Biochemist: The target is protein TonB from Vibrio caribbeanicus: MKLLGCFVLLMLTGCVNTVTEKVLEPSDQLMPERQVLPEYPSAAFSQKISGFVTVSFNIAKSGQVVDLKVVSSEPTGVFEQAALEAVNQWLYPPQGTTTPQKLTLYFRH

The starting minibinder is: EEEEEELEELKRIIRRFYRKIRRMIREGASKKEIYRAFRKFEREVRRFFEERGLESPRWHKYYNAIELALQQGNPRFLYNFFRNLLRILEEA

The predicted pose of the binder on its target:
Amino acid sequence: MKLLGCFVLLMLTGCVNTVTEKVLEPSDQLMPERQVLPEYPSAAFSQKISGFVTVSFNIAKSGQVVDLKVVSSEPTGVFEQAALEAVNQWLYPPQGTTTPQKLTLYFRH
Amino acid sequence: EEEEEELEELKRIIRRFYRKIRRMIREGASKKEIYRAFRKFEREVRRFFEERGLESPRWHKYYNAIELALQQGNPRFLYNFFRNLLRILEEA
């Protein structure tokens, strides 16, 4: 089958610009110490629906995810709950200050 | 059952990659070398799923998680991600 993911990455020059300020960040991208994977909703799986959810949140000084919300999603009403339920359970390393994050979760069938 | 055998094989693939990346980081491997290892791992994972025709929400969950990590292209991110993924799979 085709190299869909690789081709998409090459066409995402805007996303490269989104991460161009690595020099200003204390480290590379933050990664949770513990995470729960989003569940693929059964109805969406049965209907072979793919999509994504972009969420925003803050990492509290304790490392907990707070202020979690959906920024965008496609299709609407399908993957949001799965994304929120997973990310709400993530735990990051303790931070010196509240740290904003934005992340896109893909659901590919 | 058969799903347990497939899960154990996926764990072996991920565990092998995790150990390789950990060793490469410890030994001061370049970003190019680590990226090359990621591409080899990506091909192995893709082959694993394609050859076995795994078709369930659970398997696509694992596939999508691995693809997300590989898209980041960051050694520190990938190391932590696969450590966490192994923990998740061991608990499954």

Structural biologist: All structures and binding effects here are computed predictions, not measurements.

Biochemist: The first trial changes the binder's S to M at position 56, L to M at 68 and Q to F at 71. What happens?

Structural biologist: The variant is a poorer predicted binder. Originally, L68 in helix 3 rests against target L105, while S56 and Q71 only graze the target. The variant cannot be placed reliably, so the cause is unclear. The starting design remains the baseline, the best so far, on which the next swaps are made.

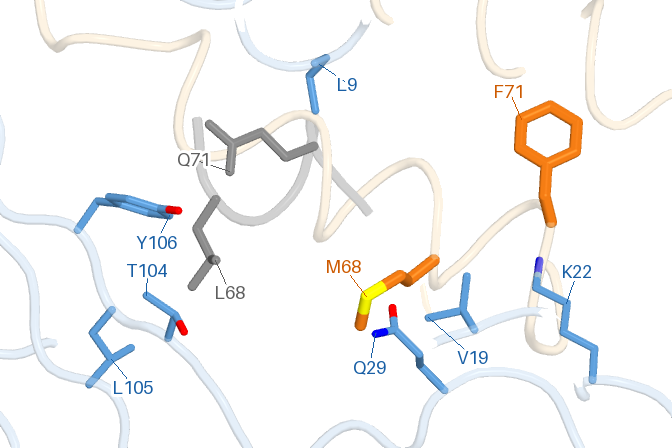
L to M at 68 and Q to F at 71 are overlaid near target L105 and Y106, with old side chains gray, new ones orange and target residues blue. Only one of the repeated predictions is pictured each time, with dashes for its possible hydrogen bonds; the text goes by what most predictions agree on, which may be fewer bonds.

Biochemist: What about K to Y at position 61, Q to N at 71 and I to R at 88?

Structural biologist: They are predicted to diminish binding. Binder K61 forms a salt bridge with target E39, and both K61 and I88 touch target L37. No dependable pose emerges, but losing the bridge and putting a charge beside leucine are plausible costs.

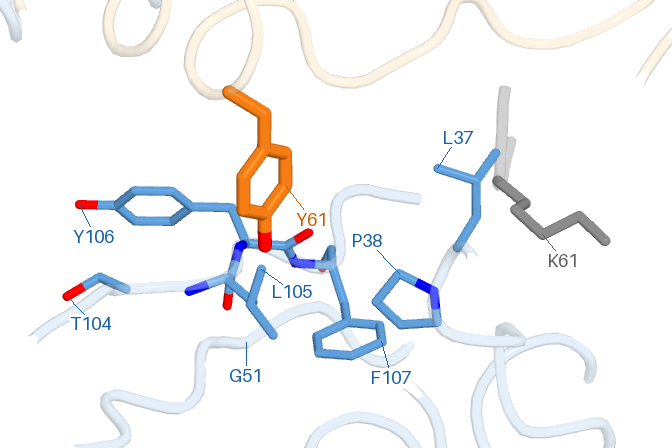
K to Y at 61 is overlaid near target L37 and P38.

Biochemist: And F to Y at position 38 with N to Q at 84?

Structural biologist: That gives a better predicted binder, and the new baseline. In helix 4, N84 hydrogen-bonds to the backbone of target P32; the longer glutamine also reaches the backbones of E33 and Q35. In helix 2, F38 has no steady contact, whereas Y38 meets target V19. The binder shifts, bringing its Y35 and L70 against V19 too, while its E42 hydrogen-bonds to target T18. Either swap could be responsible.

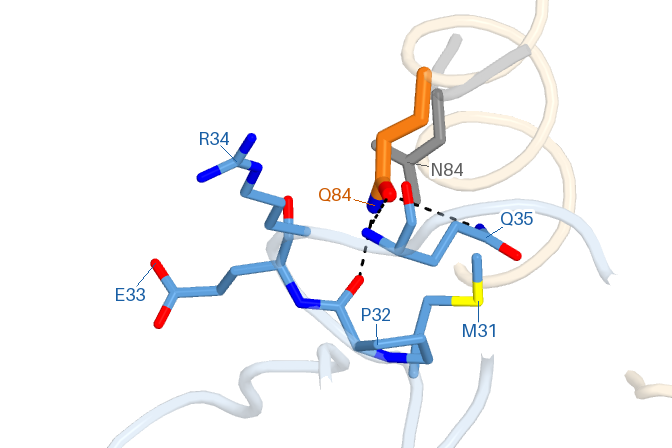
N to Q at 84 is shown with target P32, E33 and Q35.

Biochemist: Next come H to Y at position 60, Q to Y at 72 and I to W at 88.

Structural biologist: Together they are predicted to diminish binding. Binder Y60 keeps target F45 and H109, but lacks histidine's contact with Y40 and its hydrogen bond to the R108 backbone. Y72 gains target L103, and W88 stays on L37. The pose moves and helix 2 loses contacts with target T18 and V19, which may outweigh the gains.

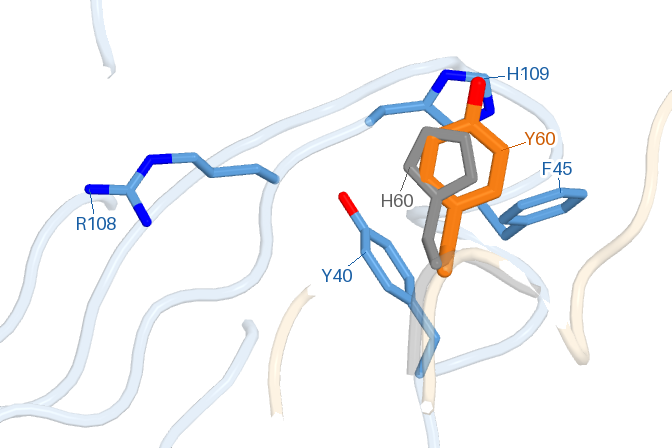
H to Y at 60 appears among target Y40, F45, R108 and H109.

Biochemist: How do R to F at position 46 and N to G at 64 fare?

Structural biologist: They make a far poorer predicted binder. R46 has no steady target partner, but binder N64 lies against target F107 and R108 and hydrogen-bonds to the latter's backbone. Glycine removes that amide and may loosen helix 3, though there is no trustworthy pose to confirm it.

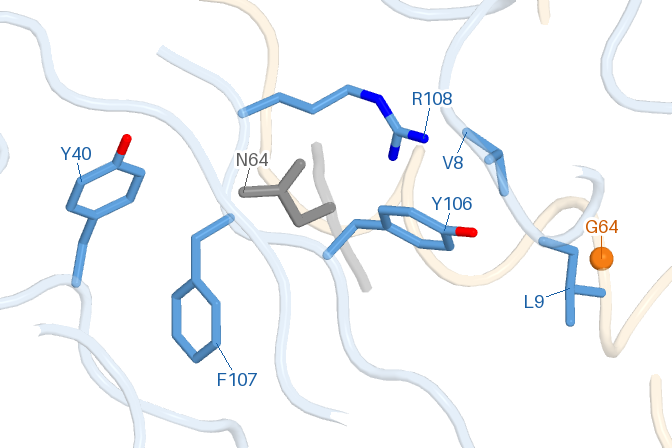
N to G at 64 is overlaid beside target F107 and R108.

Biochemist: What follows from Y to W at position 38 and Y to V at 63?

Structural biologist: The pair is predicted to diminish binding sharply. Binder Y38 sits on target V19, while Y63 has no stable contact. The new placement is uncertain; tryptophan might be too bulky there, or branched valine might weaken helix 3.

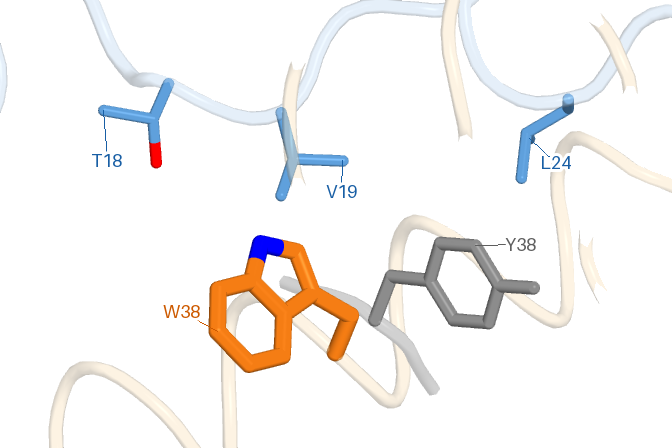
Y to W at 38 is superimposed near target T18 and V19.

Biochemist: And E to W at position 50 with N to Y at 74?

Structural biologist: This is a much poorer predicted binder. E50 makes no steady contact, and loop residue N74 only brushes target V23 and S27. With no reliable pose for the variant, the contacts don't explain the loss.

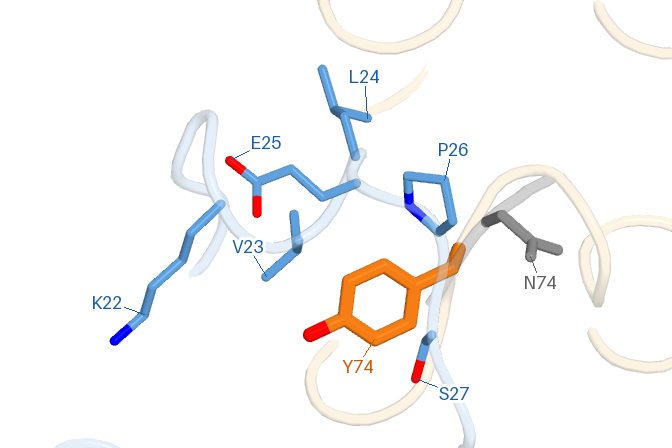
N to Y at 74 is overlaid near target V23 and S27.

Biochemist: Then Y to F at position 38, E to P at 42 and F to I at 77?

Structural biologist: These are predicted to diminish binding greatly. In the baseline, Y38 and E42 engage the target's T18 and V19 patch, and F77 covers target Q29, L30 and M31. The new pose is unresolved. Proline is a reasonable suspect, since it removes E42's hydrogen-bonding group and tends to break helices.

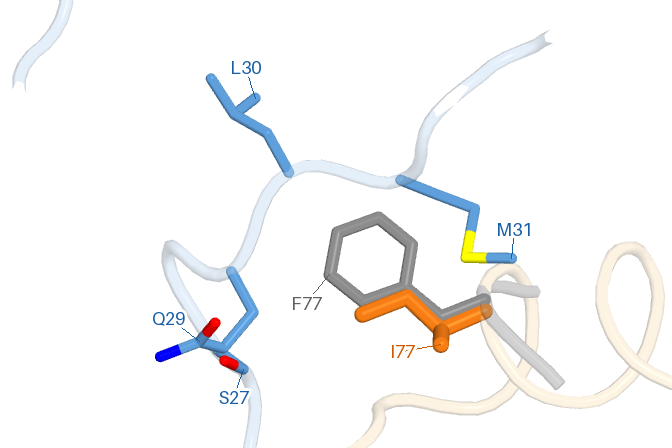
F to I at 77 is superimposed by target Q29, L30 and M31.

Biochemist: What of E to K at position 42, N to Q at 64 and I to W at 88?

Structural biologist: The result is a far poorer predicted binder, with no convincing pose. The swaps reverse a charge beside target T18, lengthen the side chain that bonds to target R108's backbone, and add bulk at target L37. Both trials altering N64 fare badly, suggesting its reach matters, but neither isolates it.

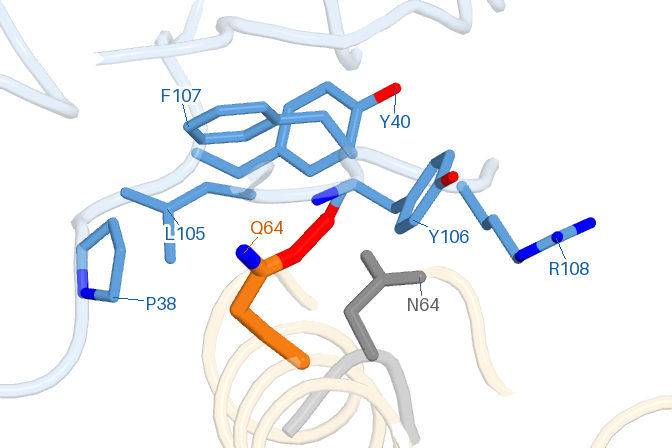
N to Q at 64 is shown with target F107 and R108.

Biochemist: Now take E to D at position 55, L to H at 68 and F to Y at 77.

Structural biologist: They are predicted to boost binding greatly, and all three enter the baseline. Binder H68 trades leucine's contact with target L105 for a hydrogen bond to the backbone of T104; a strand's exposed backbone may suit a polar partner. Y77 keeps target L30 and M31, and D55, like E55, only skims target F45 and H109. Binder H60 and Q84 lose some hydrogen bonding, so the contacts don't fully explain so large a gain.

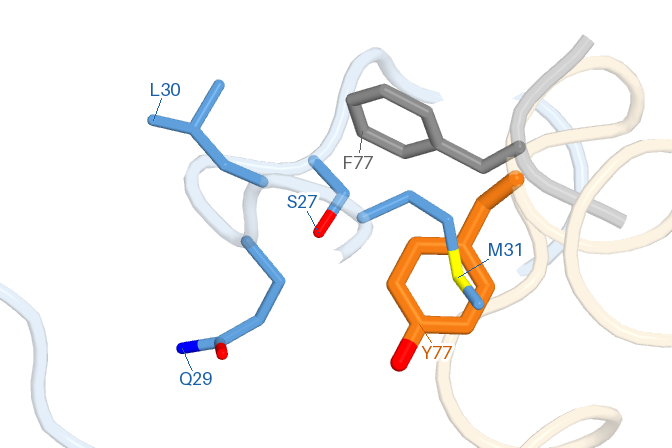
F to Y at 77 appears beside target Q29, L30 and M31.

Biochemist: How about Y to K at position 62 and A to S at 65?

Structural biologist: That is a much poorer predicted binder. Both original helix 3 residues nestle against target L37. The variant has no dependable pose, but a charge and a small polar side chain probably make a worse home for that leucine.

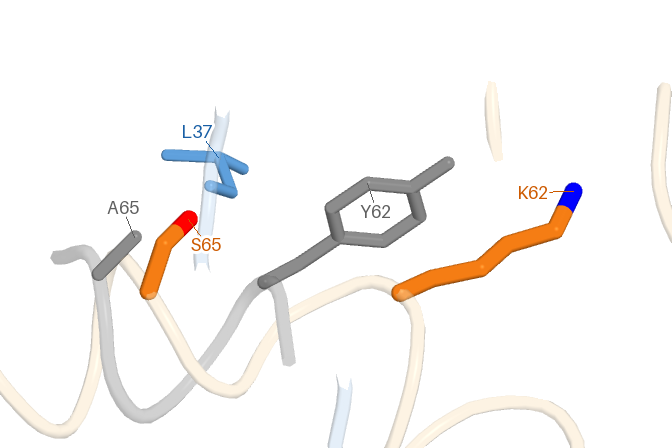
Y to K at 62 and A to S at 65 are overlaid around target L37.

Biochemist: And K to R at position 61, E to A at 67 and L to F at 85?

Structural biologist: The set is predicted to diminish binding. Yet binder R61 keeps the salt bridge to target E39 and adds hydrogen bonds to the L37 and P38 backbones, while F85 sits more firmly on L37 than leucine does. Position 67 hardly reaches target R108 either way. The contacts leave this loss unexplained.

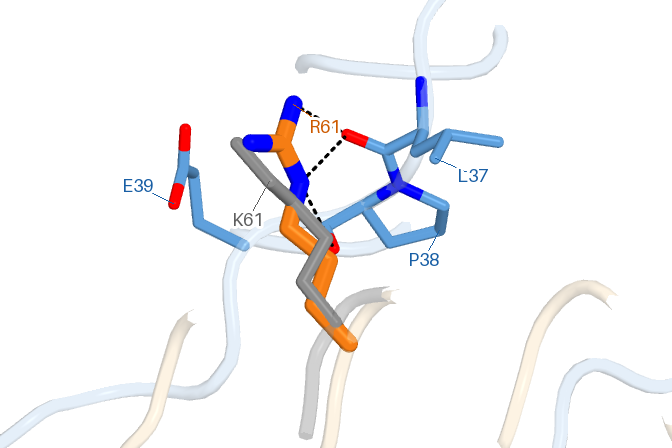
K to R at 61 is shown with target L37, P38 and E39.

Biochemist: What do Y to R at position 35 and Q to R at 71 do?

Structural biologist: Predicted binding is about unchanged, so the baseline stays. Binder position 35 moves from target V19 and T20 to L24, which binder K31 releases. R71 lies against target Y106, which glutamine only grazes. These changes may be minor, or may cancel.

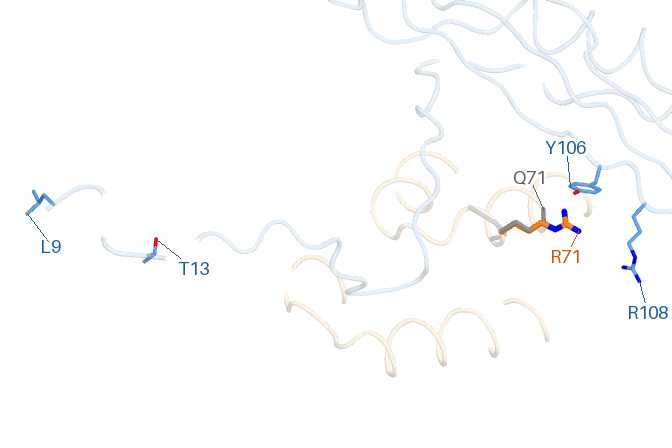
Q to R at 71 appears near target Y106 and R108.

Biochemist: Suppose Q to R at position 71 comes with H to A at 60.

Structural biologist: That pair is predicted to boost binding, and both swaps are carried forward. R71 again meets target Y106. A60 keeps target F45 and exchanges H109 for Y40, while binder D55 settles onto F45 and P57 onto Y40. A small residue may let this end of helix 3 approach the aromatic rings, although the alanine is never tested alone.

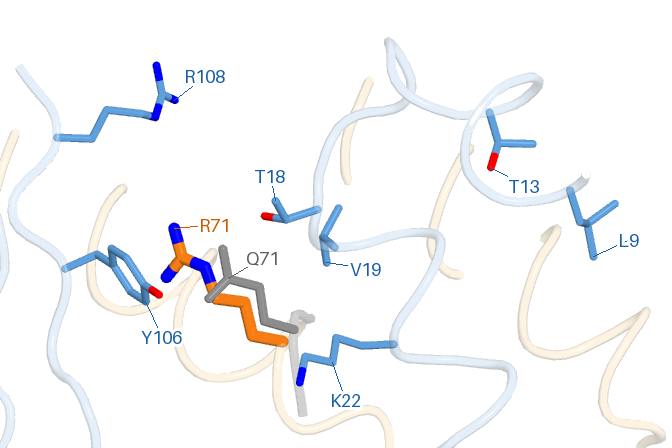
Q to R at 71 is shown among target V19, K22, Y106 and R108.

Biochemist: What about K to E at position 31 and N to G at 74?

Structural biologist: They yield a poorer predicted binder. Position 31 exchanges faint contacts with target V23 and L24 for one with E21, and position 74 loses its light touch on target S27. The pose shifts and binder Y38 leaves target V23, which may be the cost.

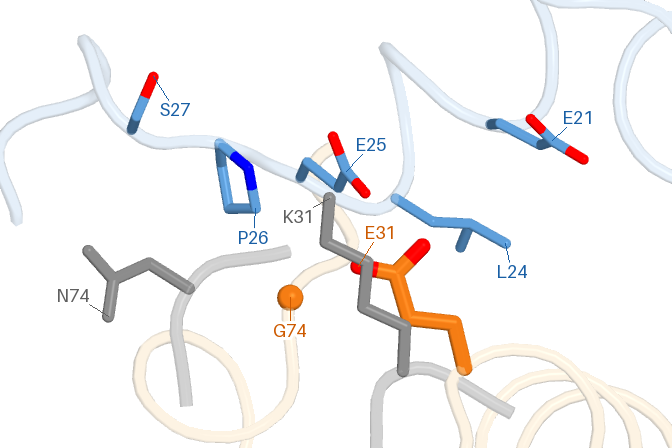
K to E at 31 and N to G at 74 appear with target E21, L24 and S27.

Biochemist: And K to E at position 31 with Y to R at 35?

Structural biologist: This is a comparable predicted binder, and it is not kept. R35 moves from target T20 and V23 to L24, which E31 just brushes. Since E31 is tolerated here, the glycine may explain the previous loss, unless R35 compensates.

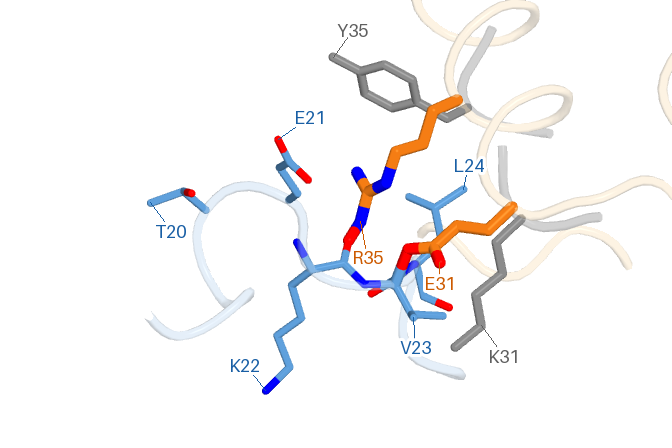
Y to R at 35 and K to E at 31 are shown by target T20, V23 and L24.

Biochemist: How do E to H at position 67 and R to P at 71 turn out?

Structural biologist: They are predicted to diminish binding. In this baseline, binder E67 forms a salt bridge with target R108, which histidine scarcely reaches. Proline gives up target Y106 and may distort helix 3. As the pose shifts, binder Y38 and Y77 also lose target V23 and L30, respectively.

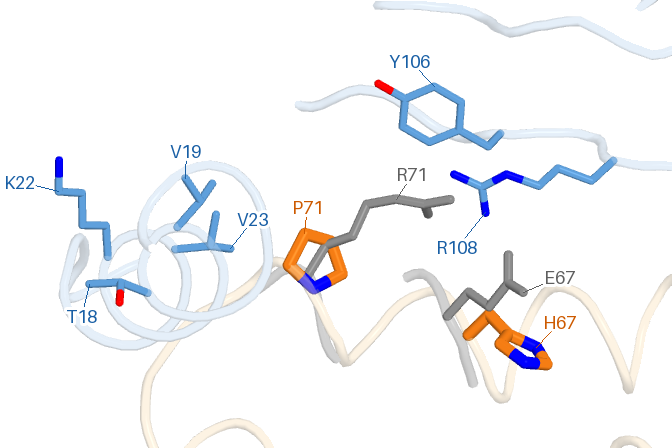
R to P at 71 and E to H at 67 appear near target Y106 and R108.

Biochemist: What happens with E to N at position 6, L to I at 7 and Y to R at 35?

Structural biologist: Predicted binding stays about level, and the baseline stands. The helix 1 positions have no steady target contact before or after. R35 keeps target T20 and trades V23 for L24, so position 35 seems to accept either long side chain.

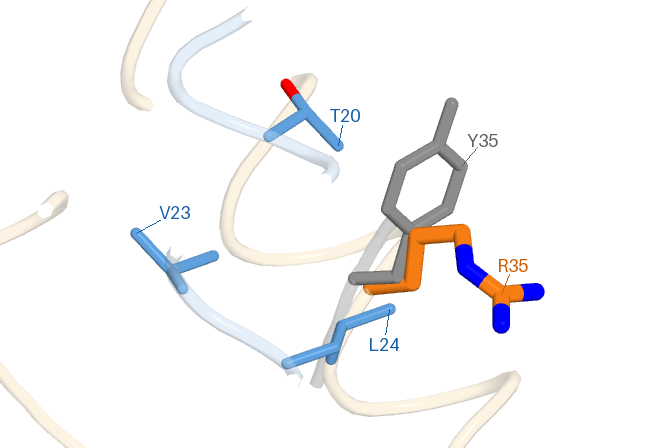
Y to R at 35 is shown with target T20, V23 and L24.

Biochemist: And E to I at position 42 with Q to R at 72?

Structural biologist: The variant is a poorer predicted binder. R72 turns a glancing contact with target Q29 into a hydrogen bond, but I42 loses target V19. The binder shifts, breaking its E67 salt bridge and its contacts from Y38 to target V23 and Y77 to target L30. Those losses probably outweigh the new bond.

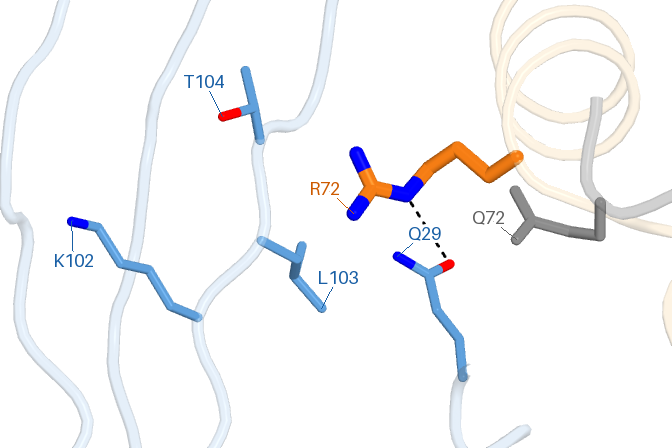
Q to R at 72 appears near target Q29 and L103, with the old binder laid onto the new pose.

Biochemist: Which design is best overall?

Structural biologist: The baseline carrying Y38, D55, A60, H68, R71, Y77 and Q84, a far better predicted binder than the start, with a confidently modeled interface. Its sequence is: EEEEEELEELKRIIRRFYRKIRRMIREGASKKEIYRAYRKFEREVRRFFEERGLDSPRWAKYYNAIEHALRQGNPRYLYNFFRQLLRILEEA

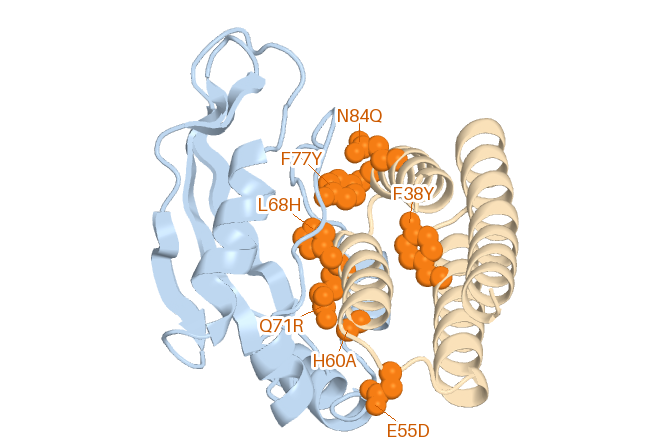
The whole final complex shows the target in pale blue and the binder in pale orange, with side chains changed from the start as orange spheres.

Biochemist: So what does this target want from a binder?

Structural biologist: The predictions favor nonpolar surfaces around target L37, supplied by binder Y62, A65 and I88, and compact residues, P57 and A60, against target Y40 and F45. They favor amides that reach the target backbone: N64 to R108, and Q84 to P32, E33 and Q35. Binder K61 and E67 complement the charges of target E39 and R108, while R71 lies on target Y106. Aromatic Y77 and F81 cover target M31, and helix 2 uses Y35, Y38 and E42 to meet the target's V19, T20 and V23. D55 and H68 arrive with Y77 in the largest gain, though H68's hydrogen bond is not evident in the final model.

Because the swaps come in groups, the cautions are inferences. The predictions disfavor making the L37 pocket more polar, resizing binder N64, putting proline in the contacting helices, and gaining a local contact at the expense of helix 2's hold on the target.